Interviewer: Which surface of the target, flavodoxin, does this nanobody cover? Here are the sequences.

Target: MKNVVVIYKSKYGSTKKYAKWLSELLSCDIFETKNINIEKVMKYDTIILGGGLYACNIAGISFLKKNYKELQKKNLVVFGVGAAPYDDEVIKKLREVNFKDELNKIPCFYCRGAWDETKMSFIDYTLCSFFKKSIAKKERQGLKPAEAPLLSGEAFDWCNKENLTPILDYIREL

Starting binder: QVQLQESGGGLVQPGGSLRLSCAASGTIDLDGPVGWYRQAPGKERELVASILNPDLIIYAESVEGRFTISRDNVKNTLYLQMNSLKPEDTAMYYCRDEEDESWGQGTQVTVSS

Folding the sequences together gives this model.
Amino acid sequence: MKNVVVIYKSKYGSTKKYAKWLSELLSCDIFETKNINIEKVMKYDTIILGGGLYACNIAGISFLKKNYKELQKKNLVVFGVGAAPYDDEVIKKLREVNFKDELNKIPCFYCRGAWDETKMSFIDYTLCSFFKKSIAKKERQGLKPAEAPLLSGEAFDWCNKENLTPILDYIREL
Amino acid sequence: QVQLQESGGGLVQPGGSLRLSCAASGTIDLDGPVGWYRQAPGKERELVASILNPDLIIYAESVEGRFTISRDNVKNTLYLQMNSLKPEDTAMYYCRDEEDESWGQGTQVTVSS
């Protein structure tokens, strides 16, 4: 395999799980964003950044933004891990929030993660309540939002290695 | 090694205004999700306002219409404009980088007649 690295930023564990699976499948190095710097990353030809989603922000994306002048000729790949089911609107929004100007060329993939309110930080729990109010409003309007099961307060884990297939296909064609 | 530093707090009369600033140094970048929180004596720390992404700015109901969160990306600085201040706004105010979960040391706001 060409010189590949996976770097990730994970708050609740799903992104770490995907990053670890990806590292095993590609037989490549893996680091948390807090344990790397631009000097270490520049030793690789392909950099895959995985981040948990927070209001469509990809955690760790700032590393690529701050270092883009050094990284711009590398093969850059990003994936976000979130609780919403995949659809084209999710990818569109991720690109709008995270990939402006020169960064718009970076391919971005989506992996469905997990949802567990008992593990949320104070601020995330507060935002969870706002999000759930939005879901409940859609149900009262007769819509059937895919996120409706989250209203129960149950924990869910949708992590699946098969969600990595688009990323693997992309890397293998490099 | 990275610090968030709040400033702009002080003593003000009811109805007055203050502008809080939060500057980041080191590796913290305030161009992602960021927010202001406050903690009054004997109470839990609570959200005041947050910029979660360009299209999602959140305010607590108690401050909506009176406070405005904003950001200057050139200066790497987060602001909170607080107008029509009330005694209930008295608290220590903290900025937070939501991605890194980093807190500043806080700046005291006291609204007293």

Designer: It covers the target's loops around K9, K11 and Y54 to G60, and the helix bearing I123 and L127. Numbering is sequential along each chain, not an antibody scheme. All structures and outcomes here are computed predictions, not measurements.

Interviewer: Binder E98 rests on target Y54, and binder E101 forms a salt bridge with target K11. Does E98->R/E101->D hurt binding?

Designer: Yes, it is predicted to hurt. The mutant has no reliable pose, so contacts cannot explain why, and neither replacement can be singled out. The starting binder remains the reference, our best design so far.

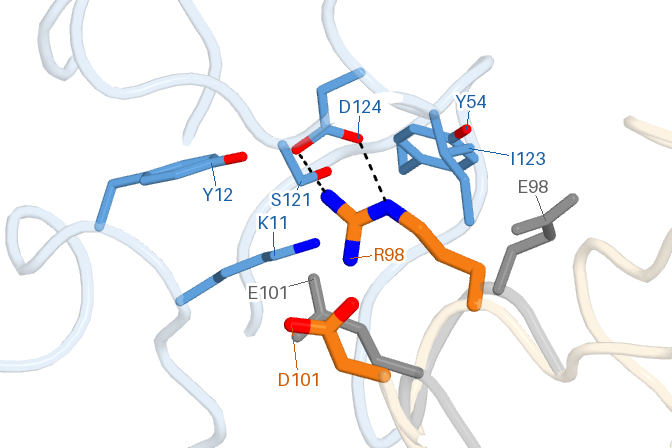
E98->R/E101->D near target K11, Y54 and D124, with old side chains gray, new ones orange and target residues blue. In every panel, a dashed line is a polar contact in that particular model; a bond that most other predictions lack is treated as absent in the text.

Interviewer: In CDR3, binder R96 lies against target I123. Would R96->P help or hurt?

Designer: Help, by a large predicted margin, and this becomes the reference. Proline keeps that contact. Binder Y37 and R45 now reach target F122, and binder E98 moves from target Y54 to I123, though some other packing goes. Removing a long, charged side chain may let the framework settle against this hydrophobic helix.

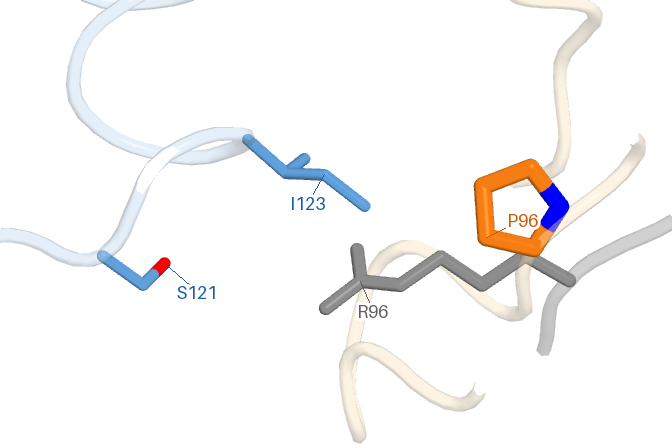
R96->P beside target S121 and I123.

Interviewer: Binder D31 and D55 form salt bridges with target K65 and K93, respectively. Before I order D31->Y/D55->Q, does it hurt binding?

Designer: No, it is predicted to be essentially neutral, so the reference stays. The tyrosine touches target K65, V97 and K100, with a backbone hydrogen bond to N57, while the glutamine hydrogen-bonds to target K93. These contacts may roughly repay the lost charge pairs.

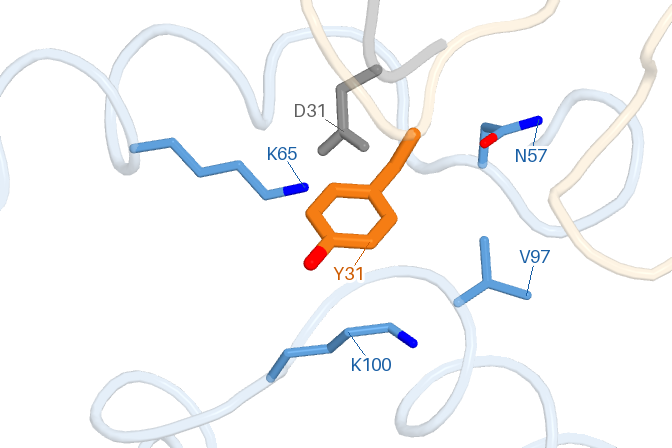
D31->Y near target N57, K65, V97 and K100, with the old binder laid onto the new pose.

Interviewer: Binder E101 pairs with target K11 and hydrogen-bonds to target S121 and the backbone of F122 and I123. Does E101->D alone hurt?

Designer: Yes, modelled binding weakens, and glutamate stays. Aspartate only grazes target S121, F122 and I123. It has the same charge but is one carbon shorter, so reach probably matters at the start of this helix.

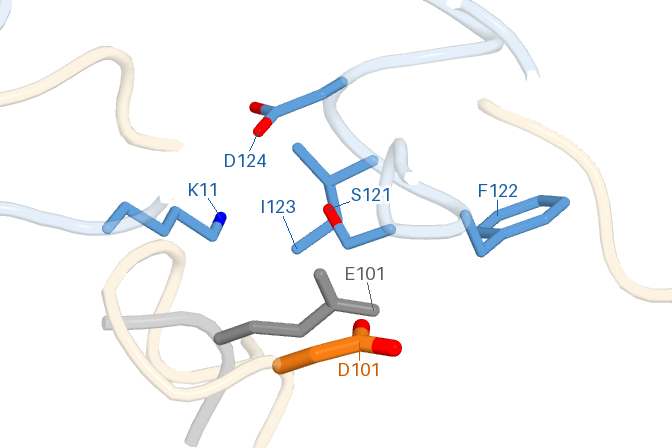
E101->D near target K11, S121, F122 and I123.

Interviewer: Binder N53 hydrogen-bonds to the target's A55 backbone and touches its V97, while binder E98 touches target I123. Would N53->R/E98->S help or hurt?

Designer: Neither, really, in the prediction, so the reference holds. Those contacts survive, and the serine's backbone bonds to target K11. However, the arginine sits near the positive target K93, and binder D31 trades its salt bridge for hydrogen bonds. Gains and losses plausibly cancel.

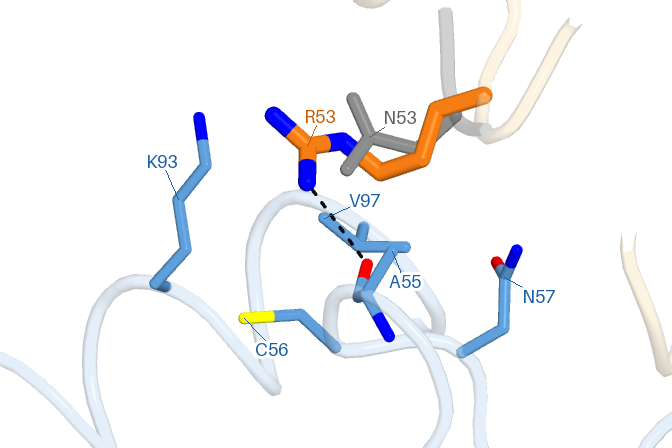
N53->R near target A55, K93 and V97.

Interviewer: In CDR2, binder I58 leans on target F130, and binder E98 still meets target I123. Before I order I58->L/E98->R, does it hurt?

Designer: No, it actually helps predicted binding, and both replacements carry forward. Leucine touches target F130 and S134. Arginine forms a salt bridge with target D124, lies against Y54 and I123, and bonds through its backbone to K11. Binder Y37 also gains hydrogen bonds to the helix. Pairing with the acidic D124 is an attractive explanation, but the two replacements share the credit.

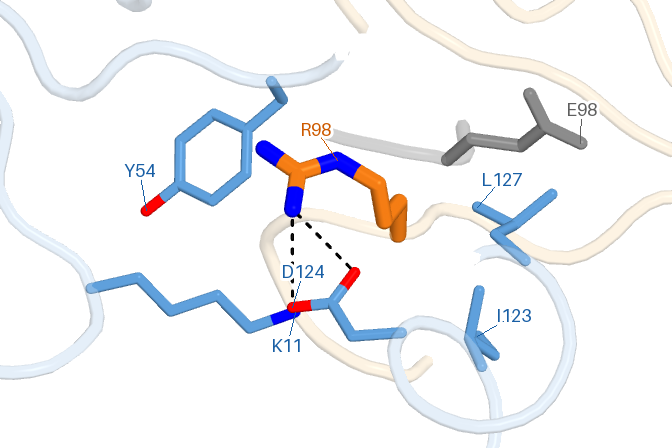
E98->R among target K11, Y54, I123 and D124.

Interviewer: Binder R98 now spans target K11, Y54, I123 and D124. Does R98->F hurt binding?

Designer: Yes, it is expected to, so arginine stays. Phenylalanine touches target I123 and L127 but gives up the salt bridge, the backbone hydrogen bond and the Y54 contact. This spot seems to suit a long side chain with a positive tip better than a hydrophobic ring.

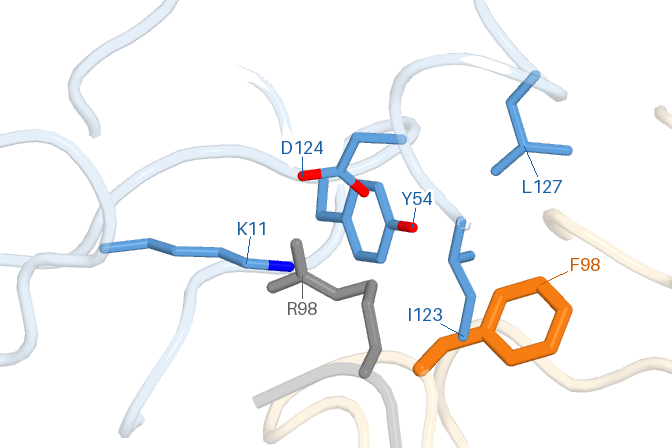
R98->F near target Y54, I123, D124 and L127.

Interviewer: In CDR1, binder P33 sits against target Y54 and N57. Would P33->Y help or hurt?

Designer: Hurt, according to the prediction, and it is dropped. Tyrosine finds no lasting contact, and binder S50 loses target F130. Compact, rigid proline may fit where a large ring cannot.

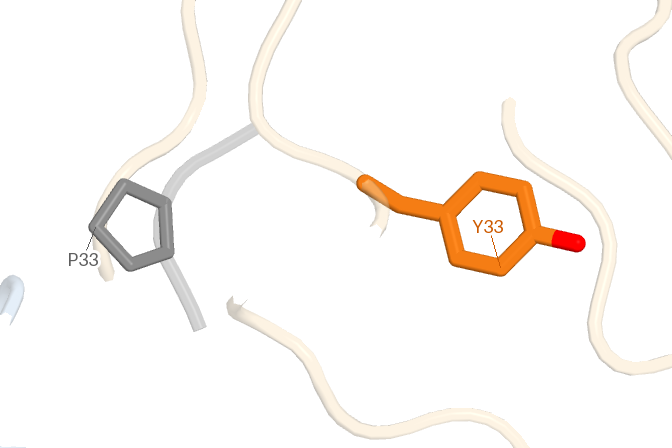
P33->Y, with the old binder laid onto the new pose.

Interviewer: Binder L52 touches target L127 and F131, and its backbone bonds to target N57. Before L52->T goes on the order sheet, does it hurt?

Designer: Yes, predicted binding suffers, so leucine stays. Threonine merely brushes target A55, and neighbouring binder N53 loses its hydrogen bond there. A smaller, polar side chain probably cannot cover this hydrophobic patch.

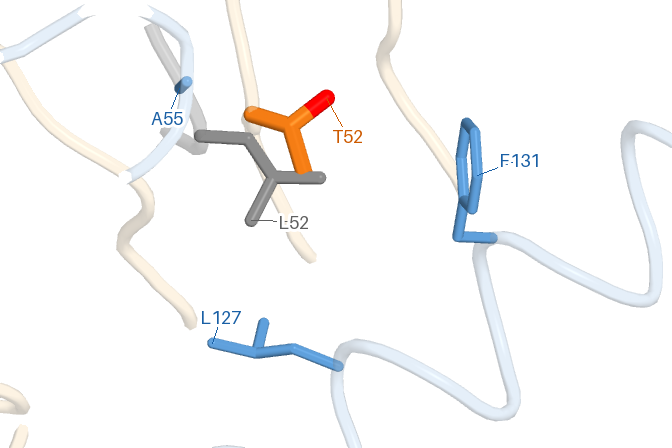
L52->T near target A55, L127 and F131.

Interviewer: Binder L58 contacts target F130 and S134, and binder P96 contacts target I123. Does L58->R/P96->T hurt?

Designer: Yes, badly, in the prediction, and the reference stands. No dependable pose emerges. Making two nonpolar contact residues charged or polar could be responsible, but their effects cannot be separated.

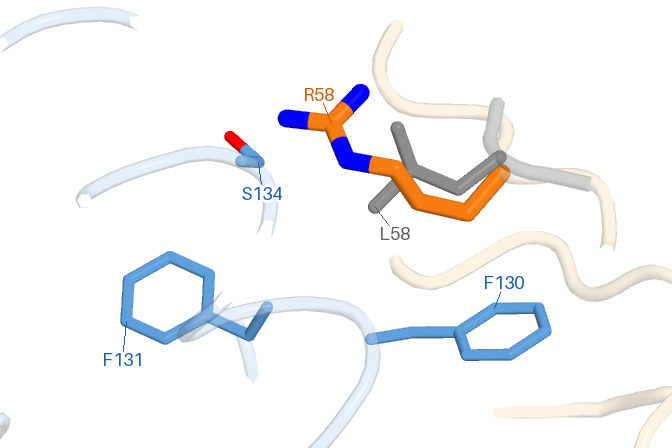
L58->R near target F130, F131 and S134, with the mutant laid onto the earlier design's pose.

Interviewer: Binder P33 meets target Y54 and N57, and binder E99 lies against target K9. Would P33->Q/E99->P help or hurt?

Designer: Hurt, with a large predicted loss, so neither is kept. The binder cannot be placed with confidence, leaving no contacts to interpret. Removing one proline and adding another might disturb the shapes of both loops.

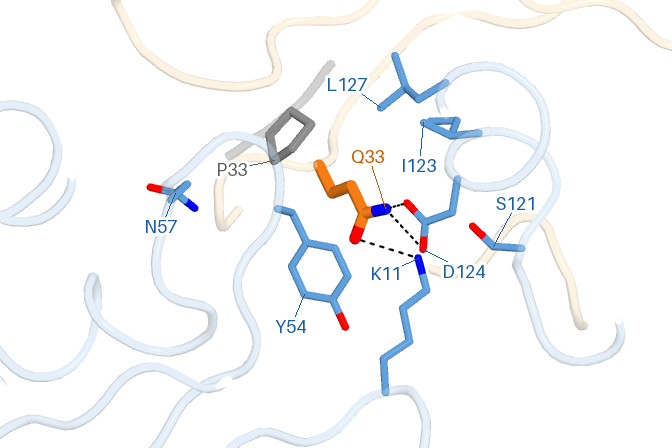
P33->Q near target Y54, N57 and L127.

Interviewer: Binder L56 rests on target F131. Before I order L56->I, does it hurt?

Designer: Yes, computed binding suffers, and leucine remains. Isoleucine holds no consistent contact, and binder S50 loses target F130. The two side chains are the same size, but isoleucine branches nearer the backbone, which may spoil the fit.

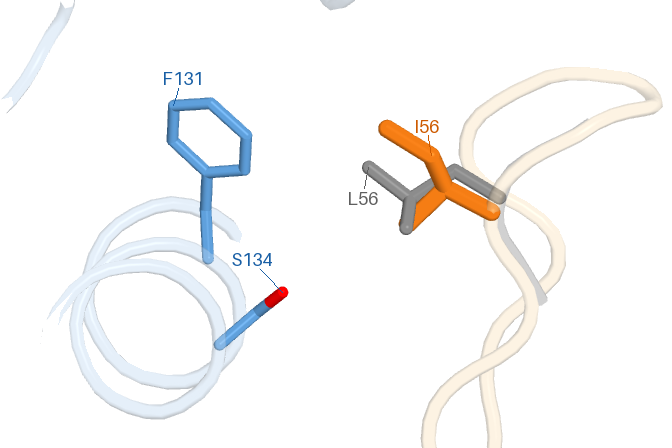
L56->I beside target F131 and S134.

Interviewer: Binder E101 has its salt bridge to target K11 and hydrogen bond to S121, but lies near the negative target D124. Does E101->W hurt?

Designer: Probably, though the prediction leaves some doubt, and the reference stays. Tryptophan touches target K11 and S121 without either polar bond. Those bonds may be worth more than relief from the nearby like charge.

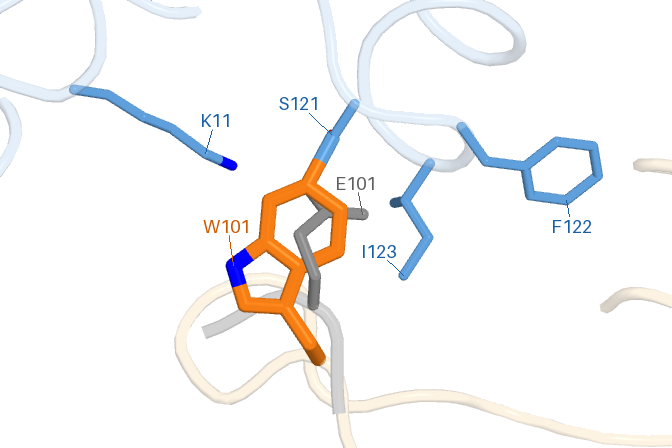
E101->W near target K11, S121, F122 and I123.

Interviewer: Binder D29 touches target S62, while binder Y59 hardly reaches target F130. Would D29->W/Y59->L help or hurt?

Designer: Help, the prediction says, and this becomes the reference. Tryptophan lies against target S62 and K66, binder D31 gains a hydrogen bond to the target's S62 backbone, and the leucine only skims target F130. The broad ring may usefully extend the interface, although neither replacement is tested alone.

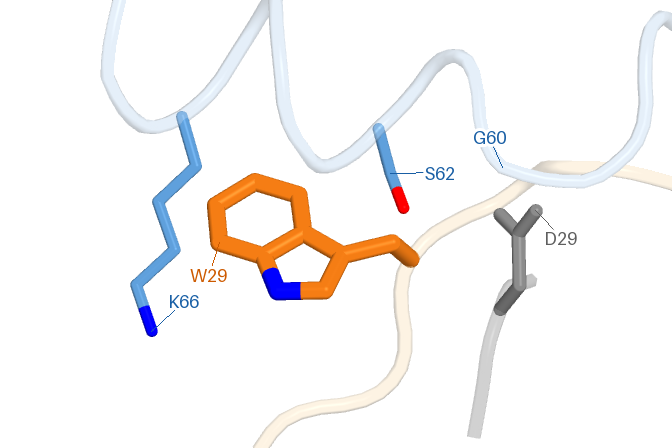
D29->W beside target G60, S62 and K66.

Interviewer: Binder P33 now touches target Y54 and L127, and binder P54 grazes target N57 and V97. Before I order P33->Y/P54->I, does it hurt?

Designer: Yes, predicted binding suffers greatly, so both prolines stay. Tyrosine reaches target I123 and L127, and isoleucine meets target V97. But binder Y37 loses its hydrogen bonds to the helix, and binder L47 loses target F130. The added bulk may unseat the framework.

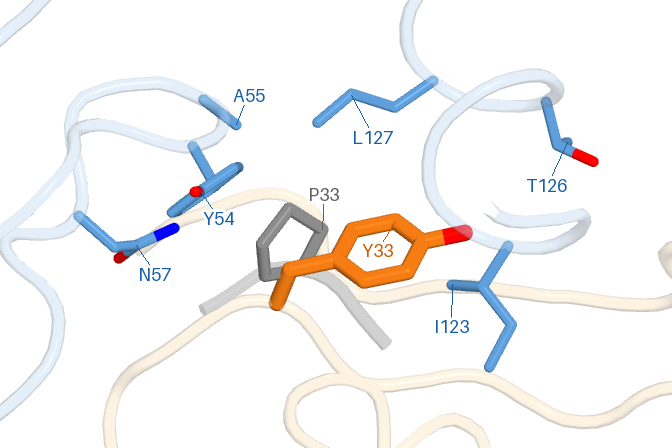
P33->Y near target Y54, I123, T126 and L127.

Interviewer: Binder N53 bonds to the target's A55 backbone and touches its V97, while binder L56 covers target F131 and S134. Does N53->M/L56->I hurt?

Designer: Yes, the modelled loss is large, and neither is kept. Methionine touches target A55 without the hydrogen bond, isoleucine again lacks a stable contact, and binder D31 loses its bonds to target G60 and S62. L56->I already looks harmful alone, and losing a polar anchor may compound that.

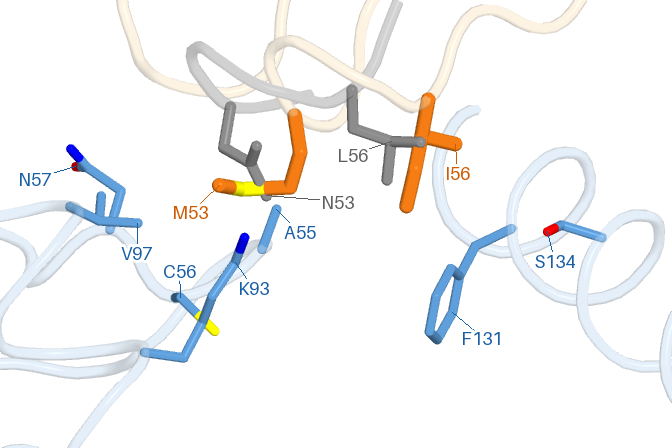
N53->M/L56->I near target A55, V97, F131 and S134.

Interviewer: Which design is best overall?

Designer: The one carrying D29->W/I58->L/Y59->L/R96->P/E98->R. It is predicted to bind far better than the start, with a confidently modelled interface.

Its sequence: QVQLQESGGGLVQPGGSLRLSCAASGTIWLDGPVGWYRQAPGKERELVASILNPDLILLAESVEGRFTISRDNVKNTLYLQMNSLKPEDTAMYYCPDREDESWGQGTQVTVSS

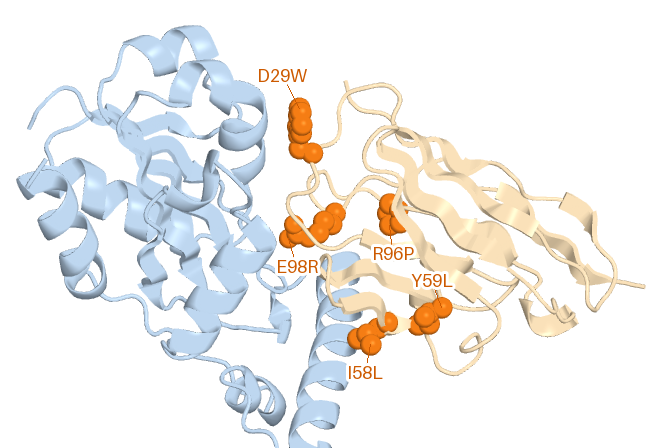
The whole final complex, with the target pale blue, the binder pale orange and side chains that differ from the start as orange spheres.

Interviewer: What does this target want from a binder?

Designer: The predictions favor hydrophobic cover along the target helix from F122 to F131. The binder supplies it through framework Y37, L47 and W103, a compact proline at 96, and leucines at 52, 56 and 58.

Around that core, they favor well-placed polar groups: binder R98 facing target D124, a full-length glutamate at binder 101 reaching target K11 and S121, and a hydrogen bond from binder 53 to the target's A55 backbone. In CDR1, they favor proline at 33 against target Y54, and possibly a large aromatic at 29 by target S62 and K66.

On the binder, they argue against bulk at 33, a small polar residue at 52, isoleucine at 56, shortening 101, and trading a salt bridge for a ring at 98 or, probably, 101.